Client: My target is dephospho-CoA kinase from Candidatus Micrarchaeota: MIIGLTGMPGSGKTTIAKYLKEKYGFSLVSMSDAVKEKMKSESVEINNDSLRSFSQGLRDKFGMDIAARLTTDYIKHRTDNICIDGIRGPDEIRYFKEHMDGRFYVIGLVSESETRYERLMDRGRADDPHTVEGLKERDQKEIRFGIPEALKIVDFAVSNTTSIEELEKKIDSIINSIKG

My starting minibinder is: MSERLKRILELLEEIGVDPLEIMEFFEKQMVYKLDKQGFNPLEDPEKRKEYEEILEEYEKEFEEFLEKKKKQ

Computed backbone of the complex, before any changes:
Amino acid sequence: MIIGLTGMPGSGKTTIAKYLKEKYGFSLVSMSDAVKEKMKSESVEINNDSLRSFSQGLRDKFGMDIAARLTTDYIKHRTDNICIDGIRGPDEIRYFKEHMDGRFYVIGLVSESETRYERLMDRGRADDPHTVEGLKERDQKEIRFGIPEALKIVDFAVSNTTSIEELEKKIDSIINSIKG
Amino acid sequence: MSERLKRILELLEEIGVDPLEIMEFFEKQMVYKLDKQGFNPLEDPEKRKEYEEILEEYEKEFEEFLEKKKKQ
Repeated sequence: MIIGLTGMPGSGKTTIAKYLKEKYGFSLVSMSDAVKEKMKSESVEINNDSLRSFSQGLRDKFGMDIAARLTTDYIKHRTDNICIDGIRGPDEIRYFKEHMDGRFYVIGLVSESETRYERLMDRGRADDPHTVEGLKERDQKEIRFGIPEALKIVDFAVSNTTSIEELEKKIDSIINSIKG
Repeated sequence: MSERLKRILELLEEIGVDPLEIMEFFEKQMVYKLDKQGFNPLEDPEKRKEYEEILEEYEKEFEEFLEKKKKQ
């Protein structure tokens, strides 16, 4: 089965991805992995700025679902369980639904913004903004990409307001529901 | 960007509403409905239908929220 994850930064996607890998043996694939492979094939040097520019150029030329198309091609011969991280728009979900032969399900994670910001500030990761204003600025970009619209068409929606253990129980219920 | 999202963002700009306020409204409403109503739409088709009803209710509340912002 293929599980896609979507949600705002700090909603719990990394926690779920880790849990799926450790308990259910999922392989993690990011949307950016497929974009990076395209960059390599075109001899484009990879860093944060070039990845952003290249990705935007692809979307300008080919549409908002281009990363999903590249990801589909990137994994098309795989038969193992895959978790796709980095789904940010409804066009990407639609593409995966149309091209994954009923193997694809998407989980949306929802948390209040203040809770998400507290989690991100407490973690202190070097690649995260270190001020609430920086976190809000990143959220603006994710909204414009389409995460709110993606969250409206997910197969499963999960709130993440309490403990990691409660979140894991919700994920177990989803996996059991898919398996039958 | 989808045509619907583009139209929404253009409307927000016209009436002076920050997209962050919209996301905060969405997150608050959806967390409340998913968690504190004791329902989880994740397990079966009947729960999926309940999730769709939540989205319809949200859309109505969202329109009311925008109307209030216009009058400000």

Where does it sit?

Consultant: Its three helices and their loops cover target strand residues Val110 and Phe156 to Ser159, nearby loops, and a helical surface including Ile143, Pro148, Glu149 and Lys152. All structures and binding verdicts here are predictions, with no experiment behind them. Mutations are always in the binder, and each mutant is compared with the parent sequence, the best design so far.

Client: Does p.Ile22Phe with p.Phe39Gly do anything to binding?

Consultant: Yes, it greatly strengthens predicted binding and becomes the parent sequence. In helix 2, Ile22 has no steady contact, whereas Phe22 reaches target Ile143 and Pro148. Loop residue Gly39 only grazes target Lys170. Covering that hydrophobic patch plausibly helps, though the mutations aren't tested separately.

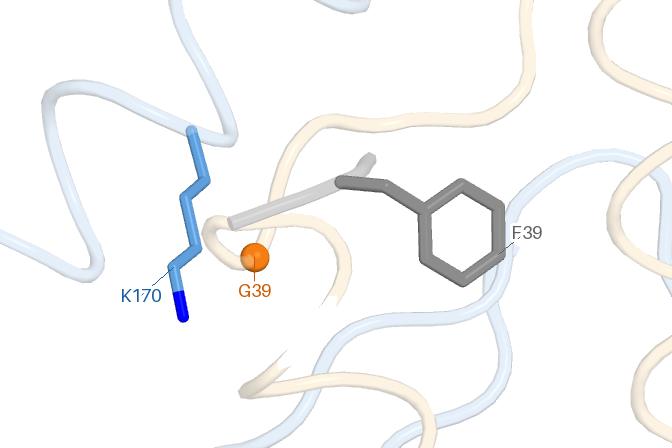
p.Phe39Gly near target Lys170, old binder overlaid on the new pose, with old side chains gray, new ones orange and target residues blue. Each close-up shows one of several predicted models, with close polar atoms joined by dashes; the discussion ignores those that don't recur across predictions.

Client: Is p.Leu5Phe with p.Val17Ile a stronger or weaker binder?

Consultant: Weaker, by prediction, so the parent sequence stays. In helix 1, Phe5 trades leucine's contact with target Arg144 for Ile143 and Pro148, while binder Arg4 loses its salt bridge to Glu149. Loop position 17 makes no steady contact either way. The lost bridge may outweigh the new packing.

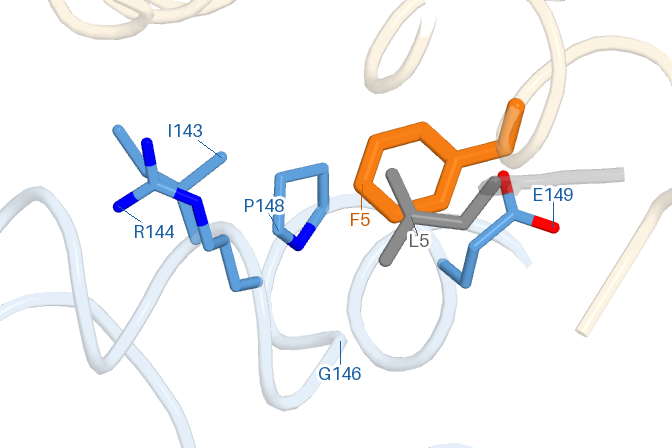
p.Leu5Phe with target Ile143, Arg144, Pro148 and Glu149.

Client: Can I order p.Leu20Asn with p.Asn40Met without worrying about losing binding?

Consultant: Yes, binding is predicted to improve, and both mutations carry forward. Leu20, in helix 2, rests against polar target residues Lys136, Asp139 and Gln140. Asparagine seems better suited, hydrogen bonding to Gln140 and the Lys136 backbone. In the loop, Met40 turns a glancing contact with target Ala157 into a backbone-to-backbone hydrogen bond. Either could contribute.

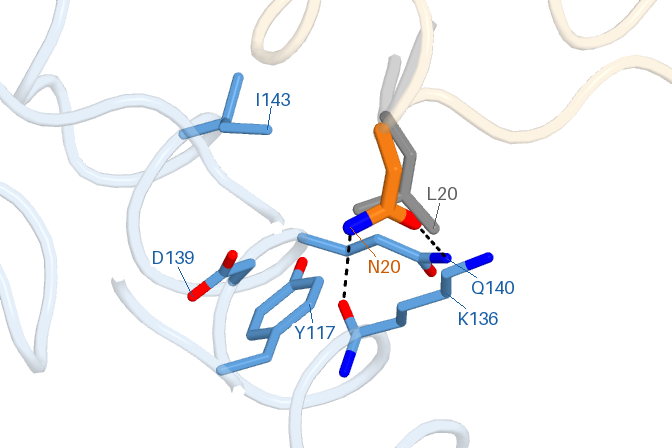
p.Leu20Asn with target Tyr117, Lys136, Asp139 and Gln140.

Client: What affinity change is expected for p.Asn20Gly, p.Met40Tyr and p.Leu42Ile together?

Consultant: A predicted decrease. Gly20 gives up asparagine's hydrogen bonds, and loop residues 40 and 42 lose their backbone bonds to target Ala157 and Asp155. Ile42 also leaves Val154 for Tyr105. Any of these losses could be responsible.

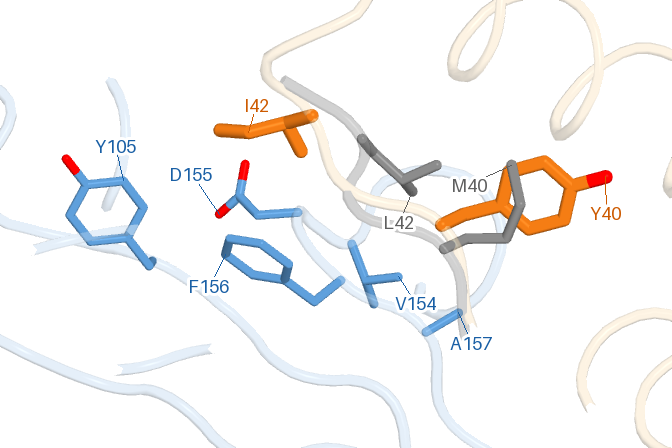
p.Leu42Ile and p.Met40Tyr with target Tyr105 and Val154 to Ala157.

Client: Does p.Glu52Asp with p.Glu59Ile affect binding?

Consultant: Yes, it sharply weakens predicted binding. Both lie in helix 3. Position 52 only brushes target Lys152 either way, but Glu59 forms a salt bridge with that lysine, and Ile59 offers no steady contact in return. That uncompensated loss may be the cause.

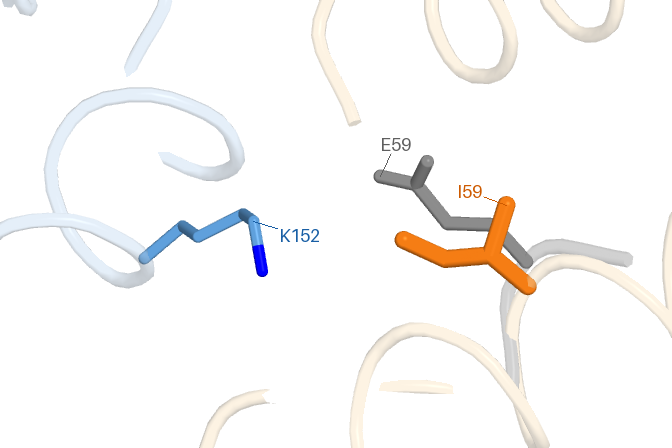
p.Glu59Ile with target Lys152.

Client: Is p.Pro41Lys stronger or weaker than the parent sequence?

Consultant: Stronger in the prediction, making it the new parent sequence. Loop residue Pro41 lies against target Phe156. Lysine keeps that contact, extends to Ser173 and Ser177, and hydrogen bonds to Ser173. Its long chain and polar tip appear to suit an aromatic ring flanked by hydroxyls.

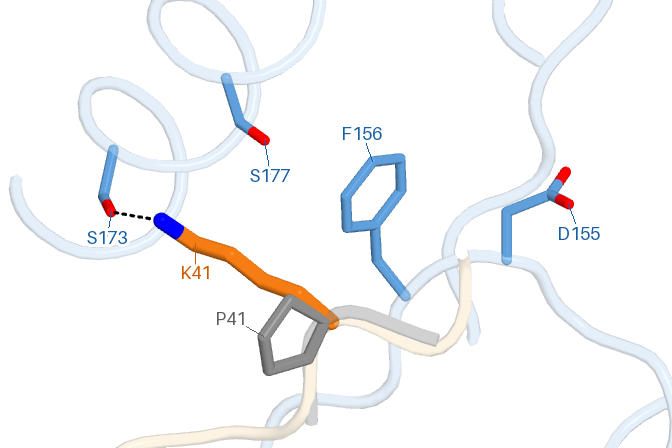
p.Pro41Lys with target Phe156, Ser173 and Ser177.

Client: Can I order p.Arg48Leu without risking binding?

Consultant: No, binding is predicted to drop steeply. Arg48, in helix 3, hydrogen bonds to the backbone of target Lys152 and Val154. Leucine's shorter, nonpolar side chain cannot, and makes no steady contact. As the only mutation, it points to arginine's reach and hydrogen-bond donors being important.

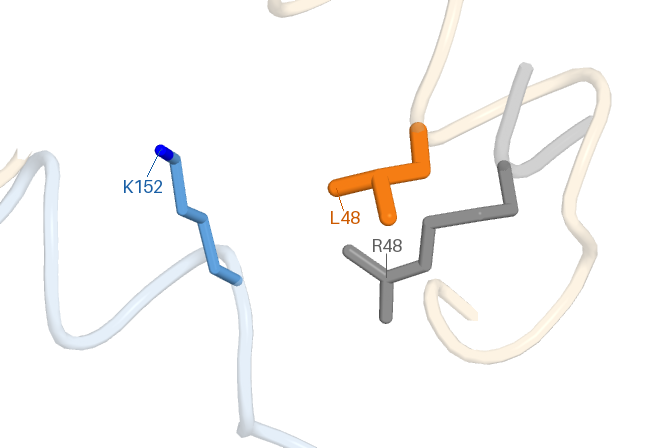
p.Arg48Leu near target Lys152, old binder overlaid on the new pose.

Client: What should happen to affinity with p.Val31Leu and p.Met40Tyr?

Consultant: A large predicted decrease. In helix 2, Leu31 keeps valine's contacts with target Val110, Ser111, Glu112 and Thr161 and adds Ser159, but binder residues 23, 27 and 28 lose some packing. Tyr40 keeps the backbone bond to target Ala157 this time. Leucine may crowd the helix, though tyrosine could share the blame.

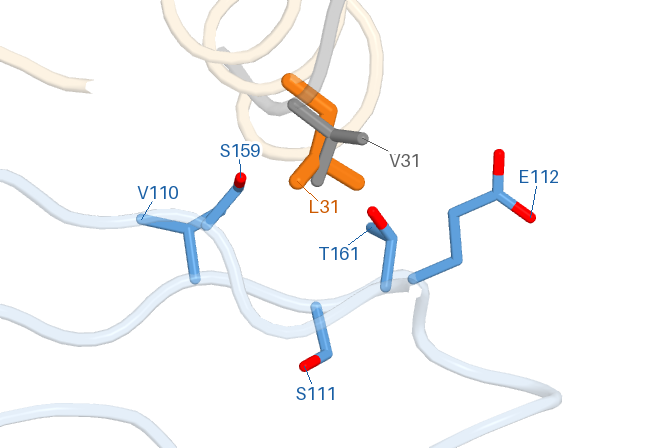
p.Val31Leu with target Val110, Ser111, Glu112, Ser159 and Thr161.

Client: Do p.Glu24Phe and p.Arg48Gln together change binding?

Consultant: Yes, they greatly weaken it in the model, and the pose shifts. Phe24, in helix 2, reaches target Ile143, whereas glutamate only skims Ser113 and Lys136. Gln48 loses arginine's bonds to the target backbone, as leucine does. Polarity alone seems insufficient at 48, although Phe24 may also be disruptive.

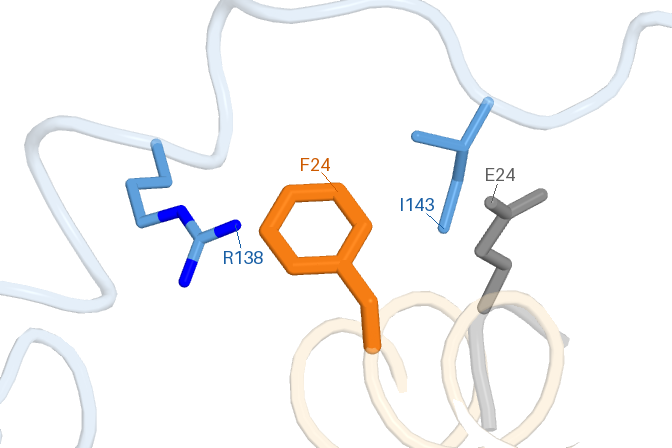
p.Glu24Phe with target Arg138 and Ile143, old binder overlaid on the new pose.

Client: Is the p.Phe26Leu, p.Leu42Val mutant stronger or weaker?

Consultant: Weaker, as modelled. Leu26, in helix 2, still meets target Pro148. Val42 keeps the backbone bond to target Asp155 but no longer reaches Val154, and neighboring binder Lys41 loses packing against both serines. The smaller side chains may fill the interface less well.

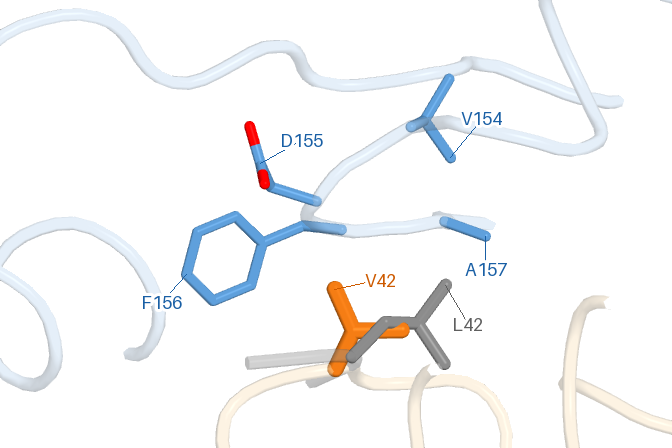
p.Leu42Val with target Val154 to Ala157.

Client: Could I order p.Leu9Asn, p.Gly38His and p.Glu59Ala together and keep binding?

Consultant: No, predicted binding falls drastically, and the mutant has no reliable placement. In the parent sequence, Leu9 in helix 1 grazes target Ile143 and Arg144, loop residue Gly38 grazes Lys170, and Glu59 pairs with Lys152. Alanine cannot keep that salt bridge, but without a trustworthy structure the cause stays open.

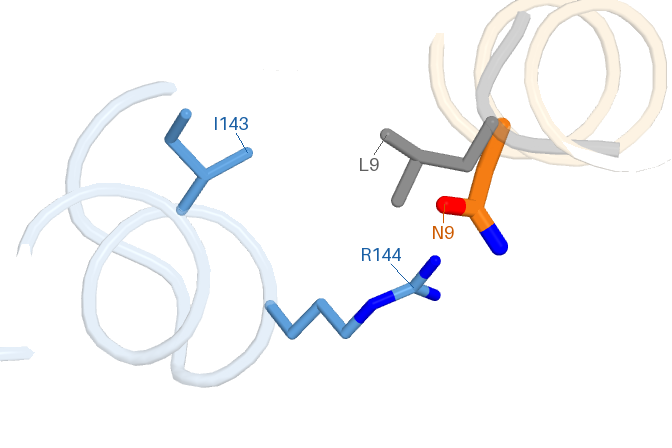
p.Leu9Asn near target Ile143 and Arg144, mutant overlaid on the earlier design's pose.

Client: What is the expected affinity change for p.Leu34Phe with p.Leu42Ala?

Consultant: A large computed decrease. Leu34, in helix 2, nestles against target Val110, Ala157, Val158 and Ser159; the rigid phenylalanine ring retains only Val110 and Ala157. Ala42 loses target Val154, and binder Arg48 loses its bonds to the target backbone. Poorer fit at either position could explain it.

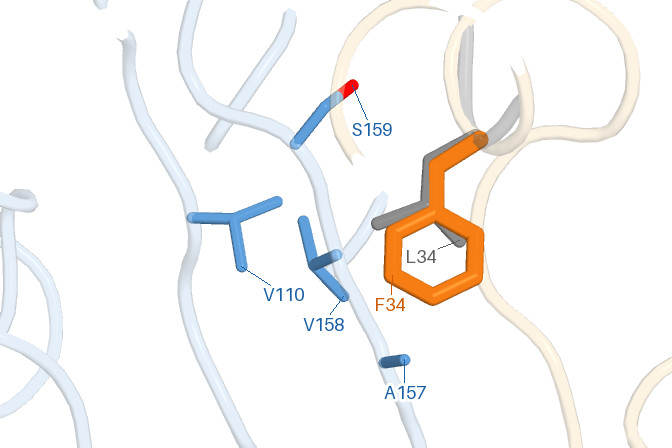
p.Leu34Phe with target Val110 and Ala157 to Ser159.

Client: Does p.Tyr51Val make any difference to binding?

Consultant: Yes, it severely weakens predicted binding. Tyr51, in helix 3, lies against target Leu151, Lys152, Val154 and Ala157 and hydrogen bonds to the Leu151 backbone. Valine keeps none of this. Tyrosine appears to be an anchor, though this mutant can't separate the ring's contribution from the hydroxyl's.

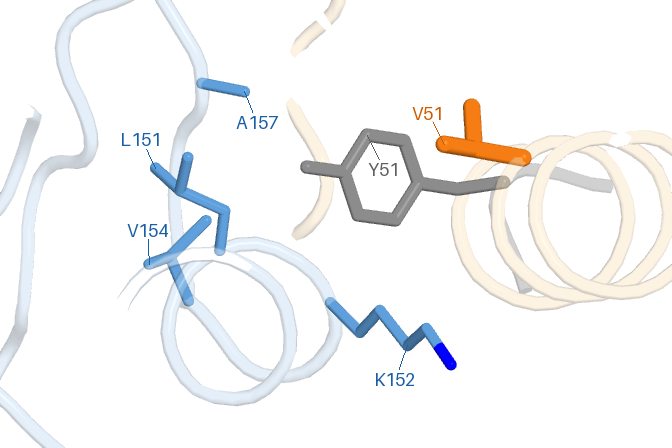
p.Tyr51Val with target Leu151, Lys152, Val154 and Ala157.

Client: Is p.Phe26Gln with p.Lys28Arg stronger or weaker than the parent sequence?

Consultant: Much weaker, by prediction. In helix 2, Gln26 still touches target Pro148, while Arg28 loosens lysine's contact with Glu112. These small contact changes don't explain so large a drop, though a polar amide may be a poor partner for proline's hydrocarbon ring.

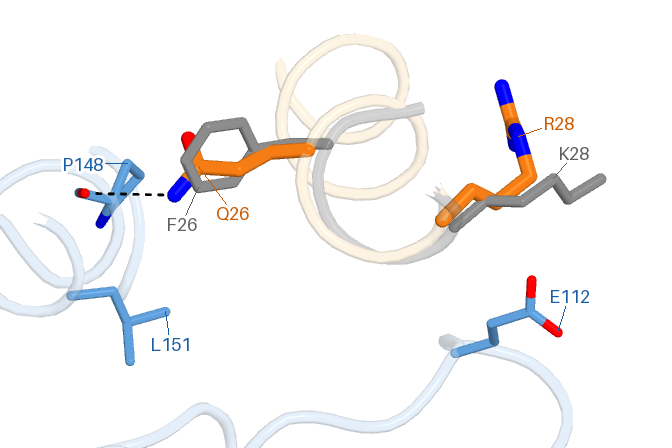
p.Phe26Gln and p.Lys28Arg with target Glu112, Pro148 and Leu151.

Client: Is it safe for binding to order p.Glu27Trp, p.Asp35Ser and p.Leu42Gln together?

Consultant: No, binding is expected to plunge, and no dependable pose emerges. In the parent's helix 2, Glu27 hydrogen bonds to target Ser113 and pairs with Arg116, while Asp35 bonds to Ser159 and Thr161. Leu42 covers Val154. Removing both carboxylates and a hydrophobic side chain offers several possible causes.

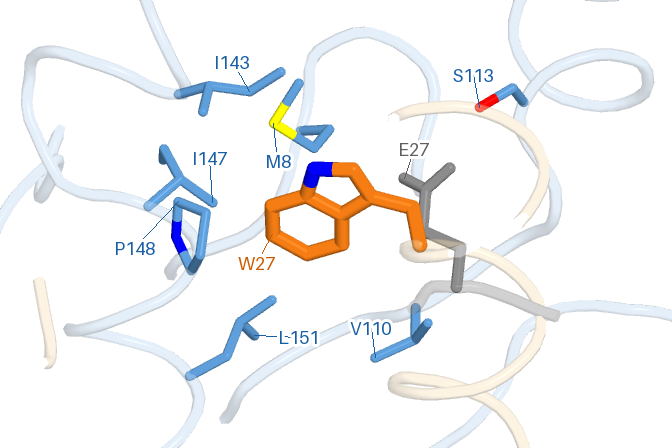
p.Glu27Trp near target Val110, Ser113 and Pro148, mutant overlaid on the earlier design's pose.

Client: How should affinity change with p.Ser2His and p.Met30Phe?

Consultant: A steep predicted decrease, again with no convincing pose. In the parent sequence, Ser2 at the N-terminus hydrogen bonds to target Glu149 through both backbone and side chain, and Met30 in helix 2 rests on Val110. Either ring might be too bulky, but that is conjecture.

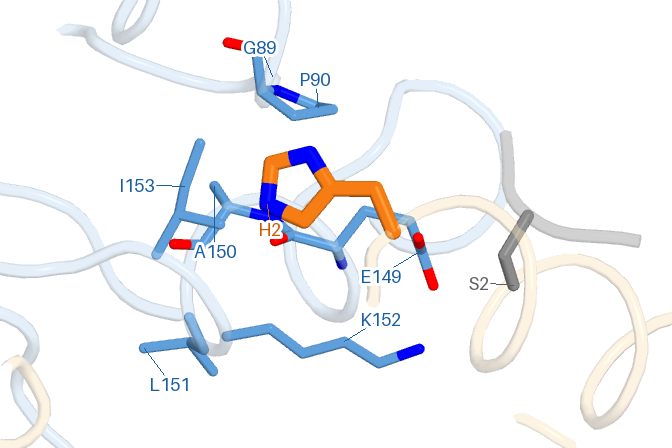
p.Ser2His near target Glu149 to Ile153, mutant overlaid on the earlier design's pose.

Client: Does p.Met40Phe with p.Lys41His do anything to binding?

Consultant: Yes, it weakens modelled binding dramatically. Phe40 meets target Phe156 but loses the backbone bond to Ala157. His41 only skims Asp155 and Phe156, giving up lysine's reach to Ser173 and Ser177. The rings seem to unseat this loop, though their effects can't be separated.

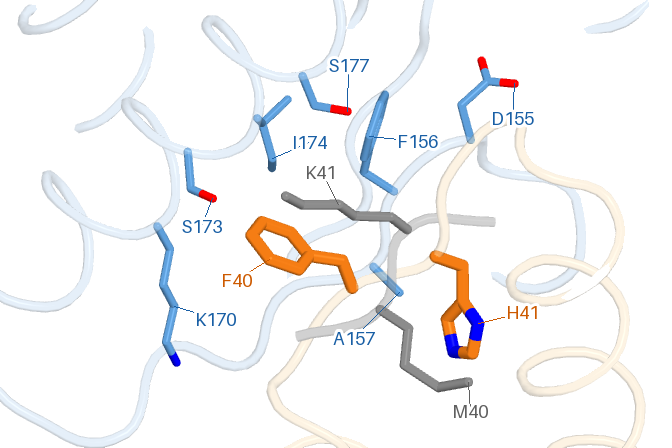
p.Lys41His and p.Met40Phe with target Phe156, Ala157, Ser173 and Ser177.

Client: Is the mutant with p.Leu5Phe, p.Glu56Asp and p.Glu59Met stronger or weaker?

Consultant: Stronger, by prediction, and all three carry forward. Phe5 adds target Ile143 and Pro148 to leucine's contact with Glu149. Asp56, in helix 3, just brushes Lys152. Met59 gives up the salt bridge but packs against Pro148 and Lys152, and removes a negative charge near Glu149.

So the bridge is dispensable, perhaps because methionine supplies packing that isoleucine doesn't. Phe5 also appears in an earlier, less favored mutant, so its value may depend on its company. No mutation here earns sole credit.

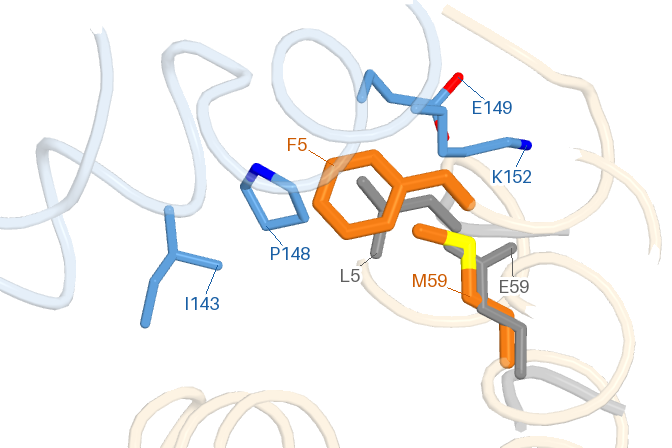
p.Leu5Phe and p.Glu59Met with target Ile143, Pro148, Glu149 and Lys152.

Client: Which design comes out best overall?

Consultant: That last mutant, predicted to bind far better than the start, with a confidently modelled interface. It carries p.Leu5Phe, p.Leu20Asn, p.Ile22Phe, p.Phe39Gly, p.Asn40Met, p.Pro41Lys, p.Glu56Asp and p.Glu59Met.

Its sequence is: MSERFKRILELLEEIGVDPNEFMEFFEKQMVYKLDKQGGMKLEDPEKRKEYEEILDEYMKEFEEFLEKKKKQ

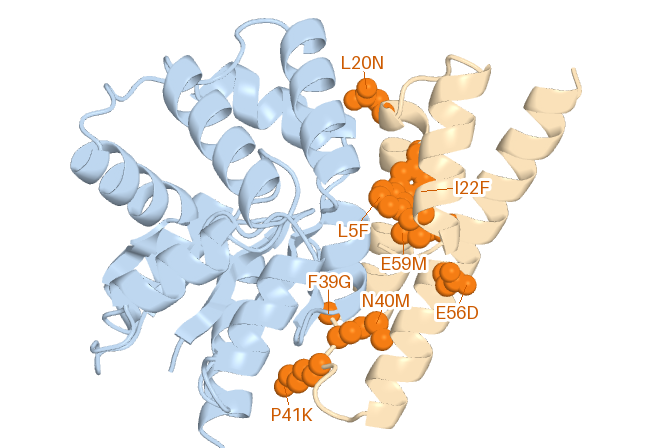
The final complex, target pale blue and binder pale orange, with side chains that differ from the start as orange spheres.

Client: What does this target want from a binder?

Consultant: The predictions favor three features most clearly, each supported by a single mutation: binder Tyr51 packing and hydrogen bonding around target Leu151, Arg48 reaching the target backbone at Val154, and Lys41 spanning Phe156 and the nearby serines.

With less certainty, they favor hydrophobic cover around target Pro148 from binder Phe5, Phe22, Met23, Phe26 and Met59, and aliphatic Met30, Val31 and Leu34 against target Val110. Binder Met40 and Leu42 form backbone bonds along the target's strand edge, with leucine also covering Val154. Polar target groups get matching partners: binder Ser2 for Glu149, Asn20 for Gln140, Glu27 for Ser113 and Arg116, and Asp35 for Ser159 and Thr161.

The predictions argue against shortening binder positions 48 or 51. From combined mutations, they also caution against aromatic rings at 30, 34 or 40, enlarging 31, replacing Phe26 or Leu42, and dropping the salt bridge at 59 with nothing in its place.